# Mutating a minibinder against ribonuclease P protein

The target is the protein component of ribonuclease P from Cellvibrionales, part of the enzyme that trims the 5′ leader from precursor tRNA.

Target sequence: MPGLNTFSKTSRLLNPASYAAVFDGCSEKASNKIGTLLSVETTLPEARIGIIVAKRQIKRASQRNRVKRLVREDFRLRSFEQSADYVFLARHSCTGLSKKQFSYELDSLWRKLVASKRSLNTSQ

Starting minibinder, 66 residues: QYDEEIVELLRAMVKLLAGDYGNPKNYAKLEKIFEEVEENLSSGMSVDDLFDKVMDAFDKLEKENQ

A model of the two together, with the target as the first chain:
């Protein structure tokens, strides 16, 4: 078979096709004051997340990076039974929250999004 | 070939944000948004940058409609 060394990264969420698949096919969506969380189920072995923080929502680069760090750190601590691709779209209100307040709001989003997922306990 | 995935993502972003407006009267303007952003695409443009450009184009059209 021809070599795979020249392939783009087709399995990463960050590639444009993966983002487009979430936007076009999202089956679940949750919003609150910090942003919107979209999901689409996949057959991949792991959950993945893309984080979009537009300059128009959050002007300061340090605040955009802070949001990305907080979302990424939270995501790494979560367990998912069935893999899905997620996209978080940040809103301006992220900048007015302490770390504790942000974590609380983010947890609220995740609870809304996965509350109907009864399969979370199949990995026990 | 090299920008087909970016163009597909651009289309998906425009469709997503058009749904937030909820008004088909903007469809001709949505085509203009797509064309303007597409003409300014670059290899390696980040998803953040693309979304920002799309939002900026929507904002400009919103101002023109006032």
């Amino acid at each position: 078979m021809p070599g795979l060394n020249t392939f783009s990264k087709t399995s990463r969420l960050l590639n444009p096709a993966s983002y487009a698949a979430v936007f076009d096919g999202c089956s679940e969506k949750a919003s609150n004051k910090i942003g919107t969380l979209l999901s689409v189920e996949t057959t991949l072995p792991e959950a993945r997340i893309g984080i979009i923080v537009a300059k128009r929502q959050i002007k300061r680069a340090s605040q955009r990076n802070r949001v990305k760090r907080l979302v990424r750190e939270d995501f790494r601590l979560r367990s998912f039974e069935q893999s899905a691709d997620y996209v978080f779209l940040a809103r301006h209100s992220c900048t007015g929250l302490s770390k504790k307040q942000f974590s609380y709001e983010l947890d609220s989003l995740w609870r809304k999004l996965v509350a109907s997922k009864r399969s979370l306990n199949t990995s026990q | 070939q090299y920008d087909e995935e970016i163009v597909e993502l651009l289309r998906a972003m425009v469709k997503l944000l058009a749904g937030d407006y909820g008004n088909p009267k903007n469809y001709a303007k949505l085509e203009k948004i797509f064309e303007e952003v597409e003409e300014n695409l670059s290899s390696g443009m980040s998803v953040d940058d693309l979304f920002d450009k799309v939002m900026d184009a929507f904002d400009k059209l919103e101002k023109e409609n006032q």

The site on the target includes a helical face (Pro16, Ala17, Tyr19, Ala20, Phe23), nearby strand residues (Leu38, Ile52, Leu89) and a basic loop running from Val53 to Gln57. The binder's helix 1 lies against the helical face, while its helix 3 meets target Ile52 and the loop.

All structures and effects on binding described here come from computation, not from experiment. Each mutant is made from the baseline, the best design so far, and compared with it. Mutations are always in the binder.

## Aspartate 56 to glutamate

Glutamate at position 56 is predicted to be beneficial and enters the baseline. On helix 3, the aspartate forms a salt bridge with target Arg56, whereas glutamate, one methylene longer, packs against that arginine. The extra reach may fit better, though the contacts do not explain why this exchange helps.

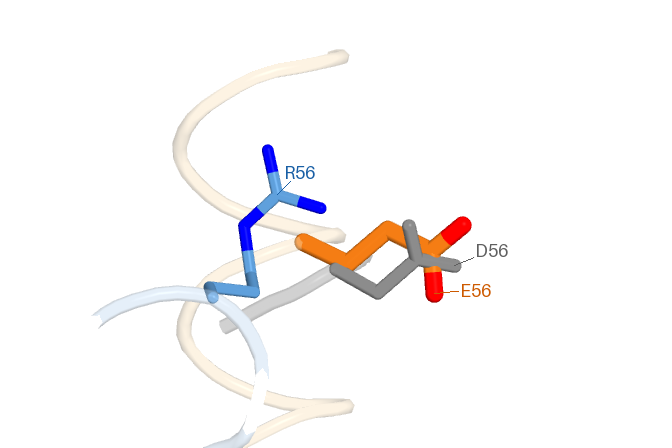
Aspartate 56 to glutamate, with the old side chain in gray, the new one in orange and target Arg56 in blue. Dashes in these pictures mark polar contacts in a single prediction; the text goes by what most predictions agree on, which may be fewer bonds.

## Aspartate 59 to glutamine

Glutamine at position 59 is predicted to be neutral, so the aspartate stays. This helix 3 residue trades a salt bridge with target Arg56 for a hydrogen bond, suggesting that an uncharged polar partner serves about as well here.

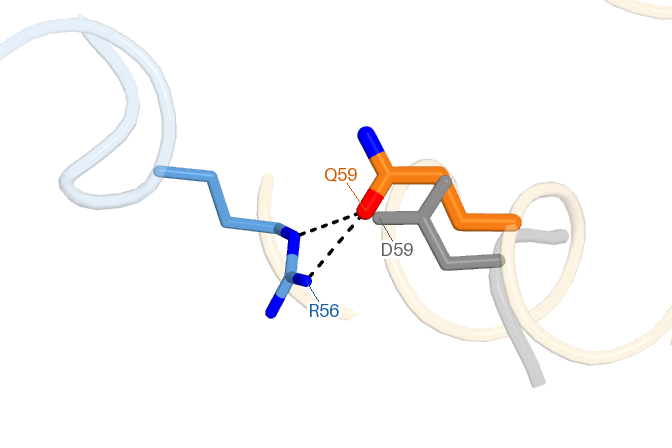
Aspartate 59 to glutamine, beside target Arg56.

## Glutamine 1 to aspartate, aspartate 48 to alanine, aspartate 59 to glutamate

This mutant ranks far lower and is dropped. It cannot be placed reliably on the target. In the baseline, binder Gln1 makes no lasting contact and Asp59 pairs with target Arg56. Binder Asp48, on helix 3, hydrogen-bonds to the backbone of target Val53 and forms a salt bridge with target Lys68. Alanine can do neither, making it a plausible but unisolated cause.

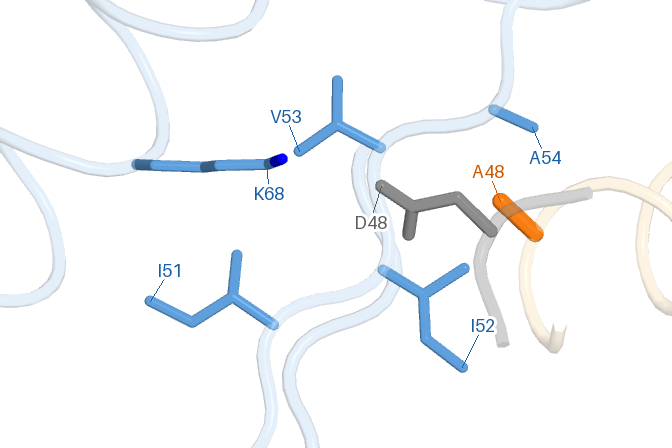
Aspartate 48 to alanine, near target Ile52, Val53 and Lys68.

## Leucine 9 to tyrosine, aspartate 52 to glutamate, glutamate 56 to valine

Together these mutations are predicted to be severely damaging, and the baseline stands. No dependable complex emerges. Binder Leu9, on helix 1, normally sits among target Pro16, Tyr19, Ala20 and Phe23, while binder Asp52, on helix 3, hydrogen-bonds to the backbone of target Lys55 and Arg56. Larger side chains could upset either fit, and valine may also alter position 56's packing against target Arg56.

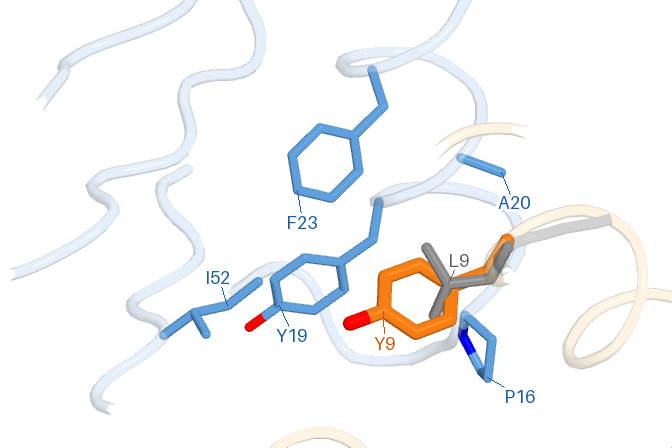
Leucine 9 to tyrosine, among target Pro16, Tyr19, Ala20 and Phe23.

## Leucine 9 to arginine, leucine 16 to methionine, phenylalanine 51 to histidine

This combination is predicted to impair binding greatly and is discarded. Its position on the target is uncertain. In the baseline, binder Leu16 touches target Phe23 and Leu38, and binder Phe51 touches target Ile52 and Leu89. A charge at position 9 and a polar ring at 51 probably suit this nonpolar surface poorly, although the three effects cannot be separated.

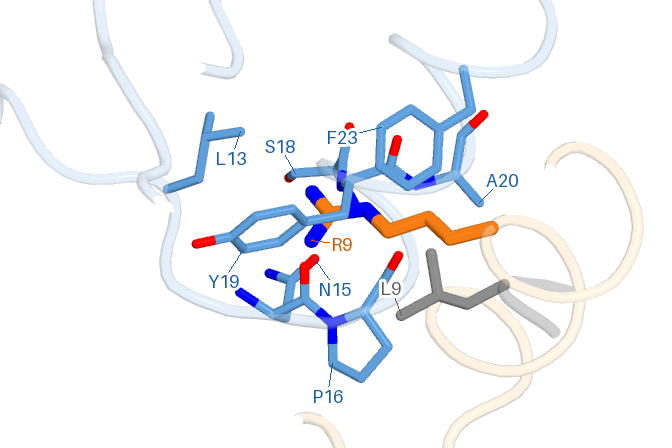
Leucine 9 to arginine, overlaid on the baseline pose near target Pro16, Tyr19, Ala20 and Phe23.

## Leucine 16 to tryptophan

Tryptophan at position 16 is predicted to be advantageous and is carried forward. From helix 1, it keeps the contacts with target Phe23 and Leu38 and also reaches target Leu89. The broad indole ring likely covers more hydrophobic surface, outweighing the packing lost by binder Ala12, Asp52 and Met55 against target Phe23, Lys55 and Gln57, respectively.

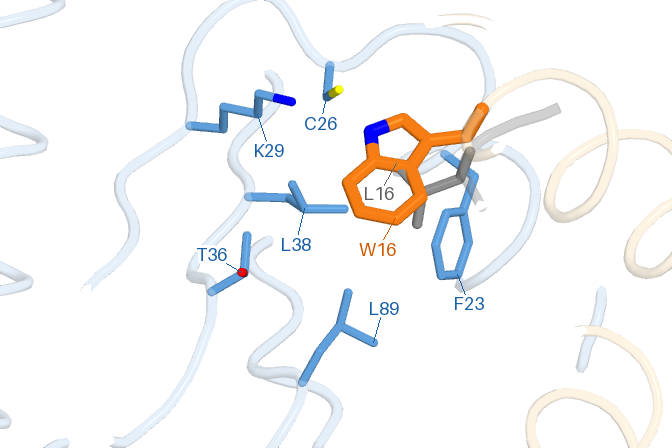
Leucine 16 to tryptophan, with target Phe23, Leu38 and Leu89.

## Leucine 9 to alanine

Alanine at position 9 is predicted to be deleterious, so leucine remains. The methyl group retains target Pro16 but loses Tyr19, Ala20 and Phe23, probably leaving the space underfilled. Elsewhere, binder Val47 gains contact with target Pro16, while binder Asp48 loses its hydrogen bond and packing with target Val53.

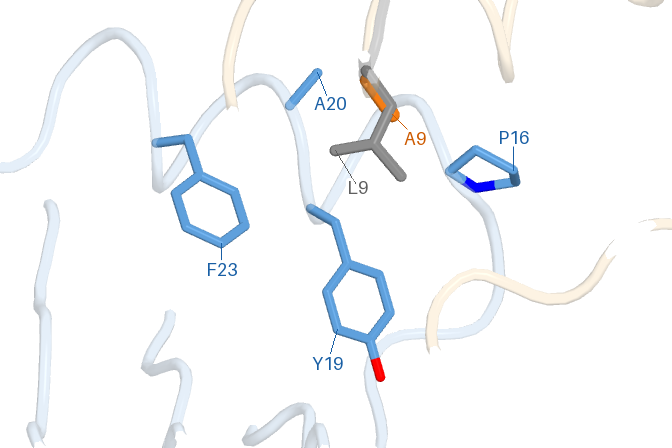
Leucine 9 to alanine, facing target Pro16, Tyr19, Ala20 and Phe23.

## Aspartate 49 to glutamate

Glutamate at position 49 ranks about level with the baseline and is not adopted. The helix 3 aspartate only grazes target Lys55, and glutamate has no persistent partner, so little appears to be at stake.

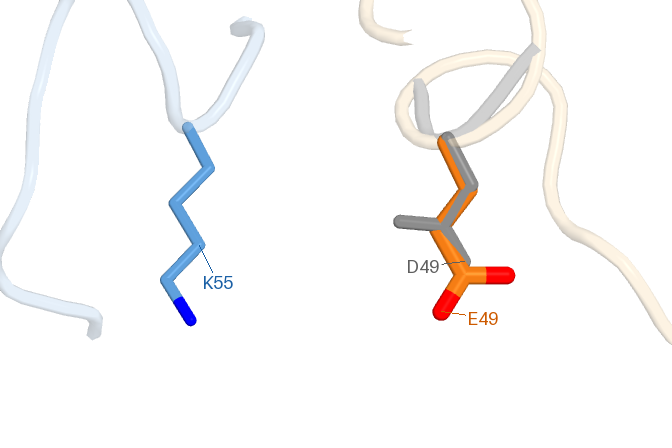
Aspartate 49 to glutamate, near target Lys55.

## Leucine 9 to alanine, aspartate 52 to glycine, glutamate 64 to alanine

This mutant is predicted to be strongly deleterious and is set aside. No trustworthy bound arrangement is found. Alanine at position 9 already ranks lower alone, and binder Glu64 has no stable target contact. The further loss may come from glycine, which removes Asp52's hydrogen bonds to the target loop and tends to destabilize helices.

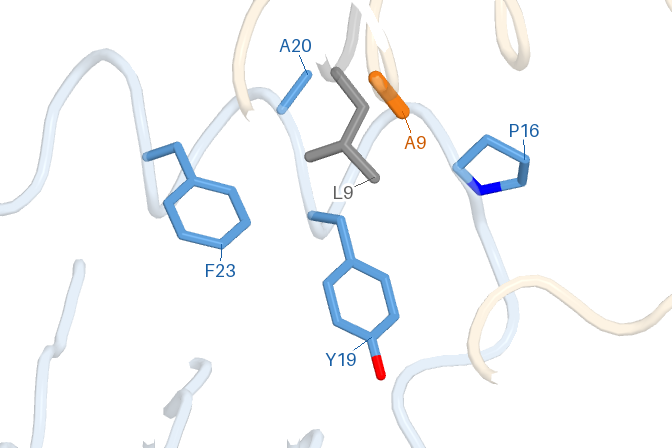
Leucine 9 to alanine in the triple mutant, with target Pro16, Tyr19, Ala20 and Phe23.

## Glutamate 56 to lysine

Lysine at position 56 is predicted to be tolerated, with no gain, and glutamate stays. Both side chains merely brush target Arg56. Indifference to a charge reversal suggests that the earlier benefit of glutamate owes little to its negative charge.

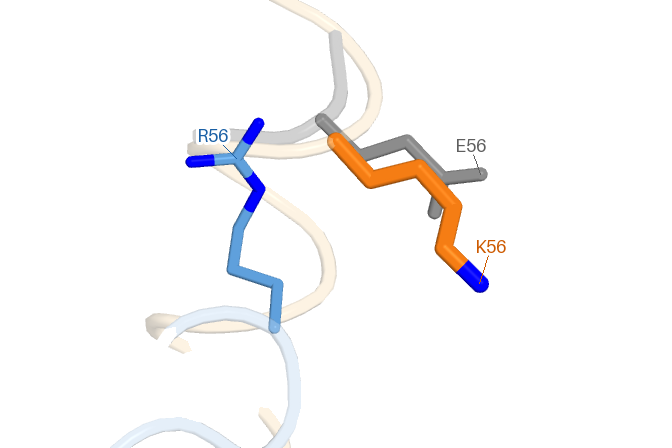
Glutamate 56 to lysine, beside target Arg56.

## Isoleucine 6 to valine, leucine 9 to isoleucine, glutamate 56 to aspartate

These mutations are predicted to impair binding and are not kept. On helix 1, position 6 loses target Pro16, and position 9 keeps target Pro16 and Tyr19 but loses Ala20 and Phe23. Binder Glu5 and Asp52 also stop packing against target Pro16 and Arg56, respectively. Salt bridges form from binder Asp56 to target Arg56 and from binder Arg11 to target Asp24, but apparently cannot offset the thinner packing.

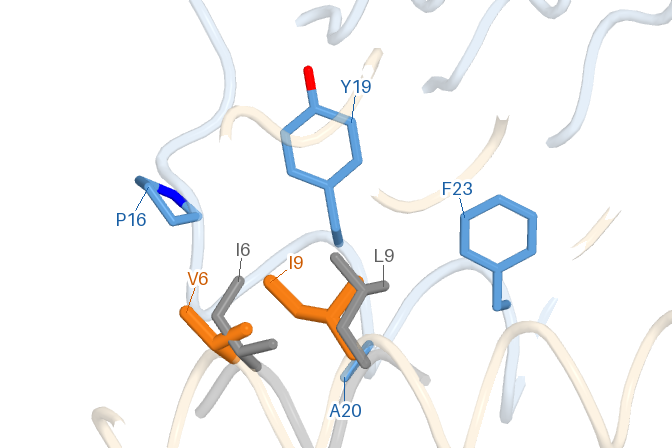
Leucine 9 to isoleucine and isoleucine 6 to valine, with target Pro16, Tyr19, Ala20 and Phe23.

## Leucine 9 to phenylalanine

With phenylalanine at position 9, the mutant ranks far lower, and leucine is retained. The ring touches target Pro16, Tyr19 and Phe23 but loses Ala20, while binder Phe51 gains target Ala54. These modest changes do not explain so large a drop. Taken with the alanine result, it suggests that shape matters here as well as hydrophobicity.

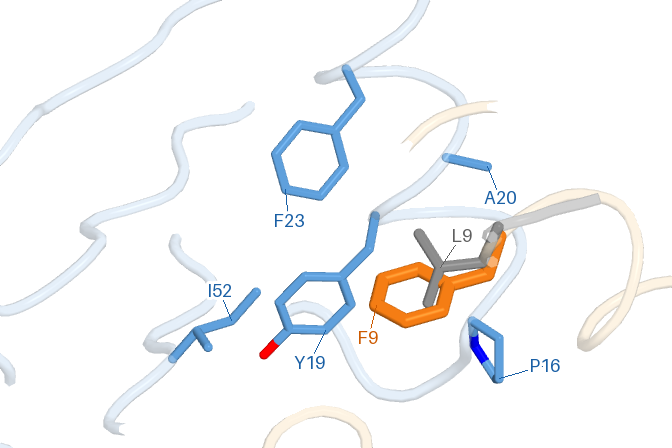
Leucine 9 to phenylalanine, among target Pro16, Tyr19, Ala20 and Phe23.

## Glutamine 1 to serine, isoleucine 6 to methionine, methionine 55 to glutamate

This set is predicted to improve binding, and all three mutations join the baseline. Binder Ser1 has no lasting contact, and Met6 keeps the packing against target Pro16. On helix 3, position 55 goes from packing against target Arg56 to lightly touching Ala54, Arg56 and Gln57.

Elsewhere, binder Tyr2 gains target Pro16, binder Glu5 hydrogen-bonds to the backbone of target Ala17, and binder Asp52 regains packing against target Lys55. Better seating of helix 1 or added negative charge near the basic loop could contribute, but no single mutation can be credited.

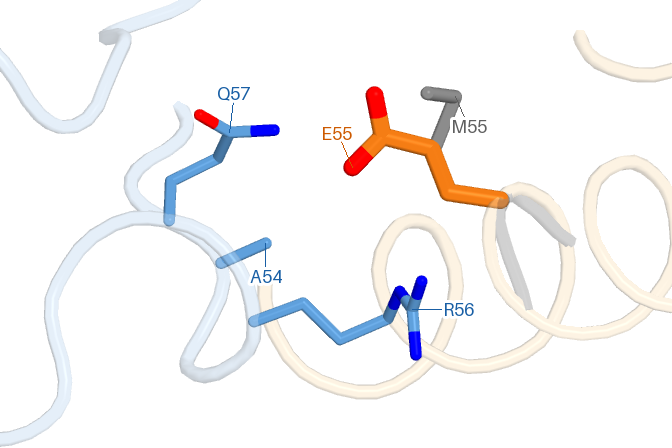
Methionine 55 to glutamate, near target Ala54, Arg56 and Gln57.

## Phenylalanine 51 to aspartate

Aspartate at position 51 is predicted to be highly damaging and is rejected. The baseline's ring extends from helix 3 onto target Phe23, Ile52 and Leu89, whereas the mutant has no reliable placement. A short carboxylate would forfeit that packing and be costly to bury among nonpolar residues.

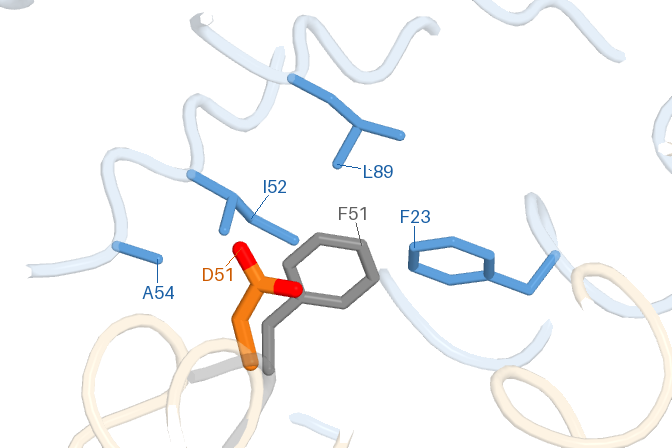
Phenylalanine 51 to aspartate, overlaid on the baseline pose with target Phe23, Ile52 and Leu89.

## Glutamate 5 to glutamine

Glutamine at position 5 is predicted to be neutral, leaving the baseline unchanged. Either helix 1 side chain rests against target Pro16 and Ala17 and hydrogen-bonds to the latter's backbone, so the charge seems dispensable.

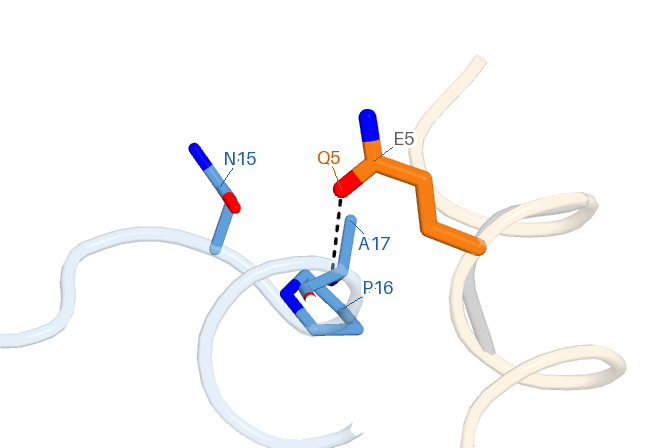
Glutamate 5 to glutamine, beside target Asn15, Pro16 and Ala17.

## Glutamate 8 to aspartate, methionine 13 to asparagine, aspartate 52 to alanine

This mutant ranks far lower and is abandoned, with no credible bound structure. In the baseline, binder Glu8 and Met13 on helix 1 rest against target Ala20 and Phe23, respectively. Shorter, polar side chains may weaken that packing, and alanine cannot replace binder Asp52's hydrogen bonds to the target loop. Any of these losses could contribute.

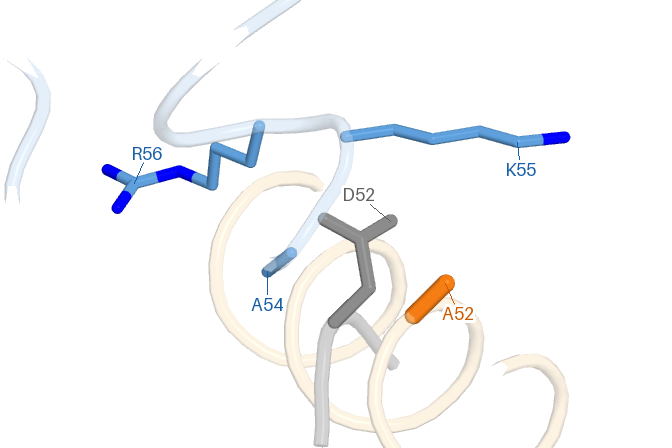
Aspartate 52 to alanine, near target Ala54, Lys55 and Arg56.

## Lysine 15 to arginine

Arginine at position 15 ranks about the same and is not carried forward. Both residues make only glancing contact from helix 1 to target Asp24, consistent with a peripheral role. Binder Asp52 loses its packing against target Lys55 at no evident cost.

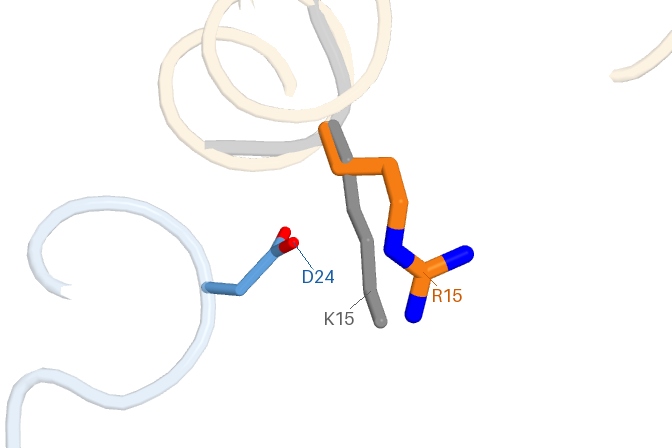
Lysine 15 to arginine, near target Asp24.

## Glutamate 5 to glutamine, phenylalanine 51 to tryptophan, aspartate 59 to glutamate

The combination is predicted to be tolerated without improvement, so the baseline holds. Positions 5 and 59 keep their interactions, and tryptophan retains target Ile52 and Leu89 but loses Phe23. Binder Glu55 gains a hydrogen bond to target Gln57, while binder Glu8 approaches the like-charged target Asp24 and binder Asp52 loses packing against target Lys55. Small gains and losses may cancel.

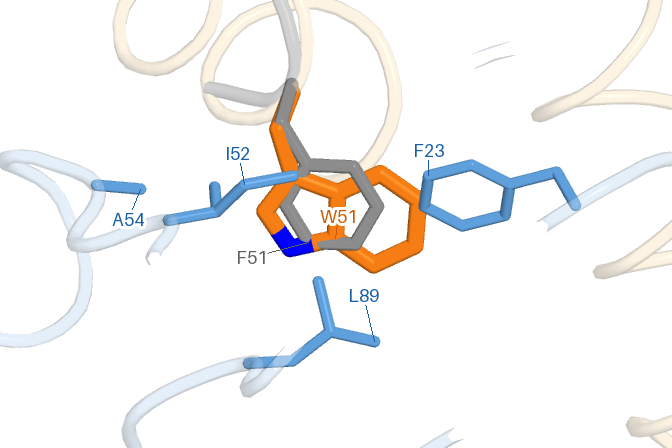
Phenylalanine 51 to tryptophan, with target Phe23, Ile52, Ala54 and Leu89.

## The final design

The best design carries five mutations: glutamine 1 to serine, isoleucine 6 to methionine, leucine 16 to tryptophan, methionine 55 to glutamate and aspartate 56 to glutamate. It ranks far higher than the start, and its interface is predicted with confidence.

Final sequence: SYDEEMVELLRAMVKWLAGDYGNPKNYAKLEKIFEEVEENLSSGMSVDDLFDKVEEAFDKLEKENQ

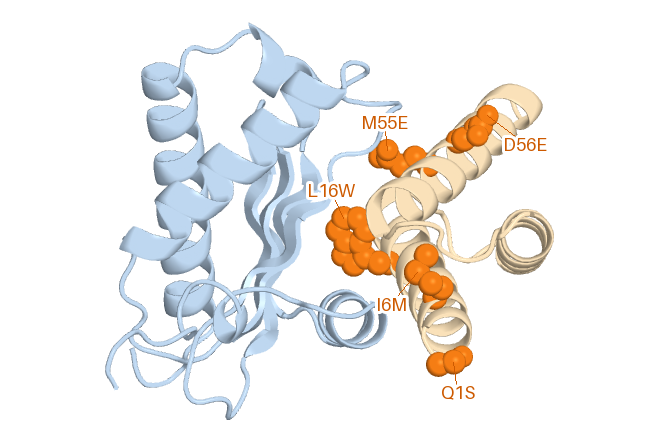
The whole final complex, with the target in pale blue, the binder in pale orange and the side chains that differ from the start as orange spheres.

## What this target wants from a binder

The predictions favor a well-fitted hydrophobic core around target Phe23. At binder position 9 they prefer leucine, which also touches target Pro16, Tyr19 and Ala20. Position 16 does better with tryptophan, spanning target Phe23, Leu38 and Leu89, and position 51 suits a large aromatic ring against target Ile52 and Leu89.

Beside this core, they favor keeping binder Asp48 and Asp52, which hydrogen-bond to the backbone of the target's basic loop, although both are mutated only in combinations. The rim is more permissive: binder positions 5 and 59 accept glutamine, and position 56 accepts a long side chain of either charge.

The predictions argue against shrinking binder Leu9 or making it aromatic, placing a charge in the hydrophobic core, and giving up core packing for salt bridges at the edge.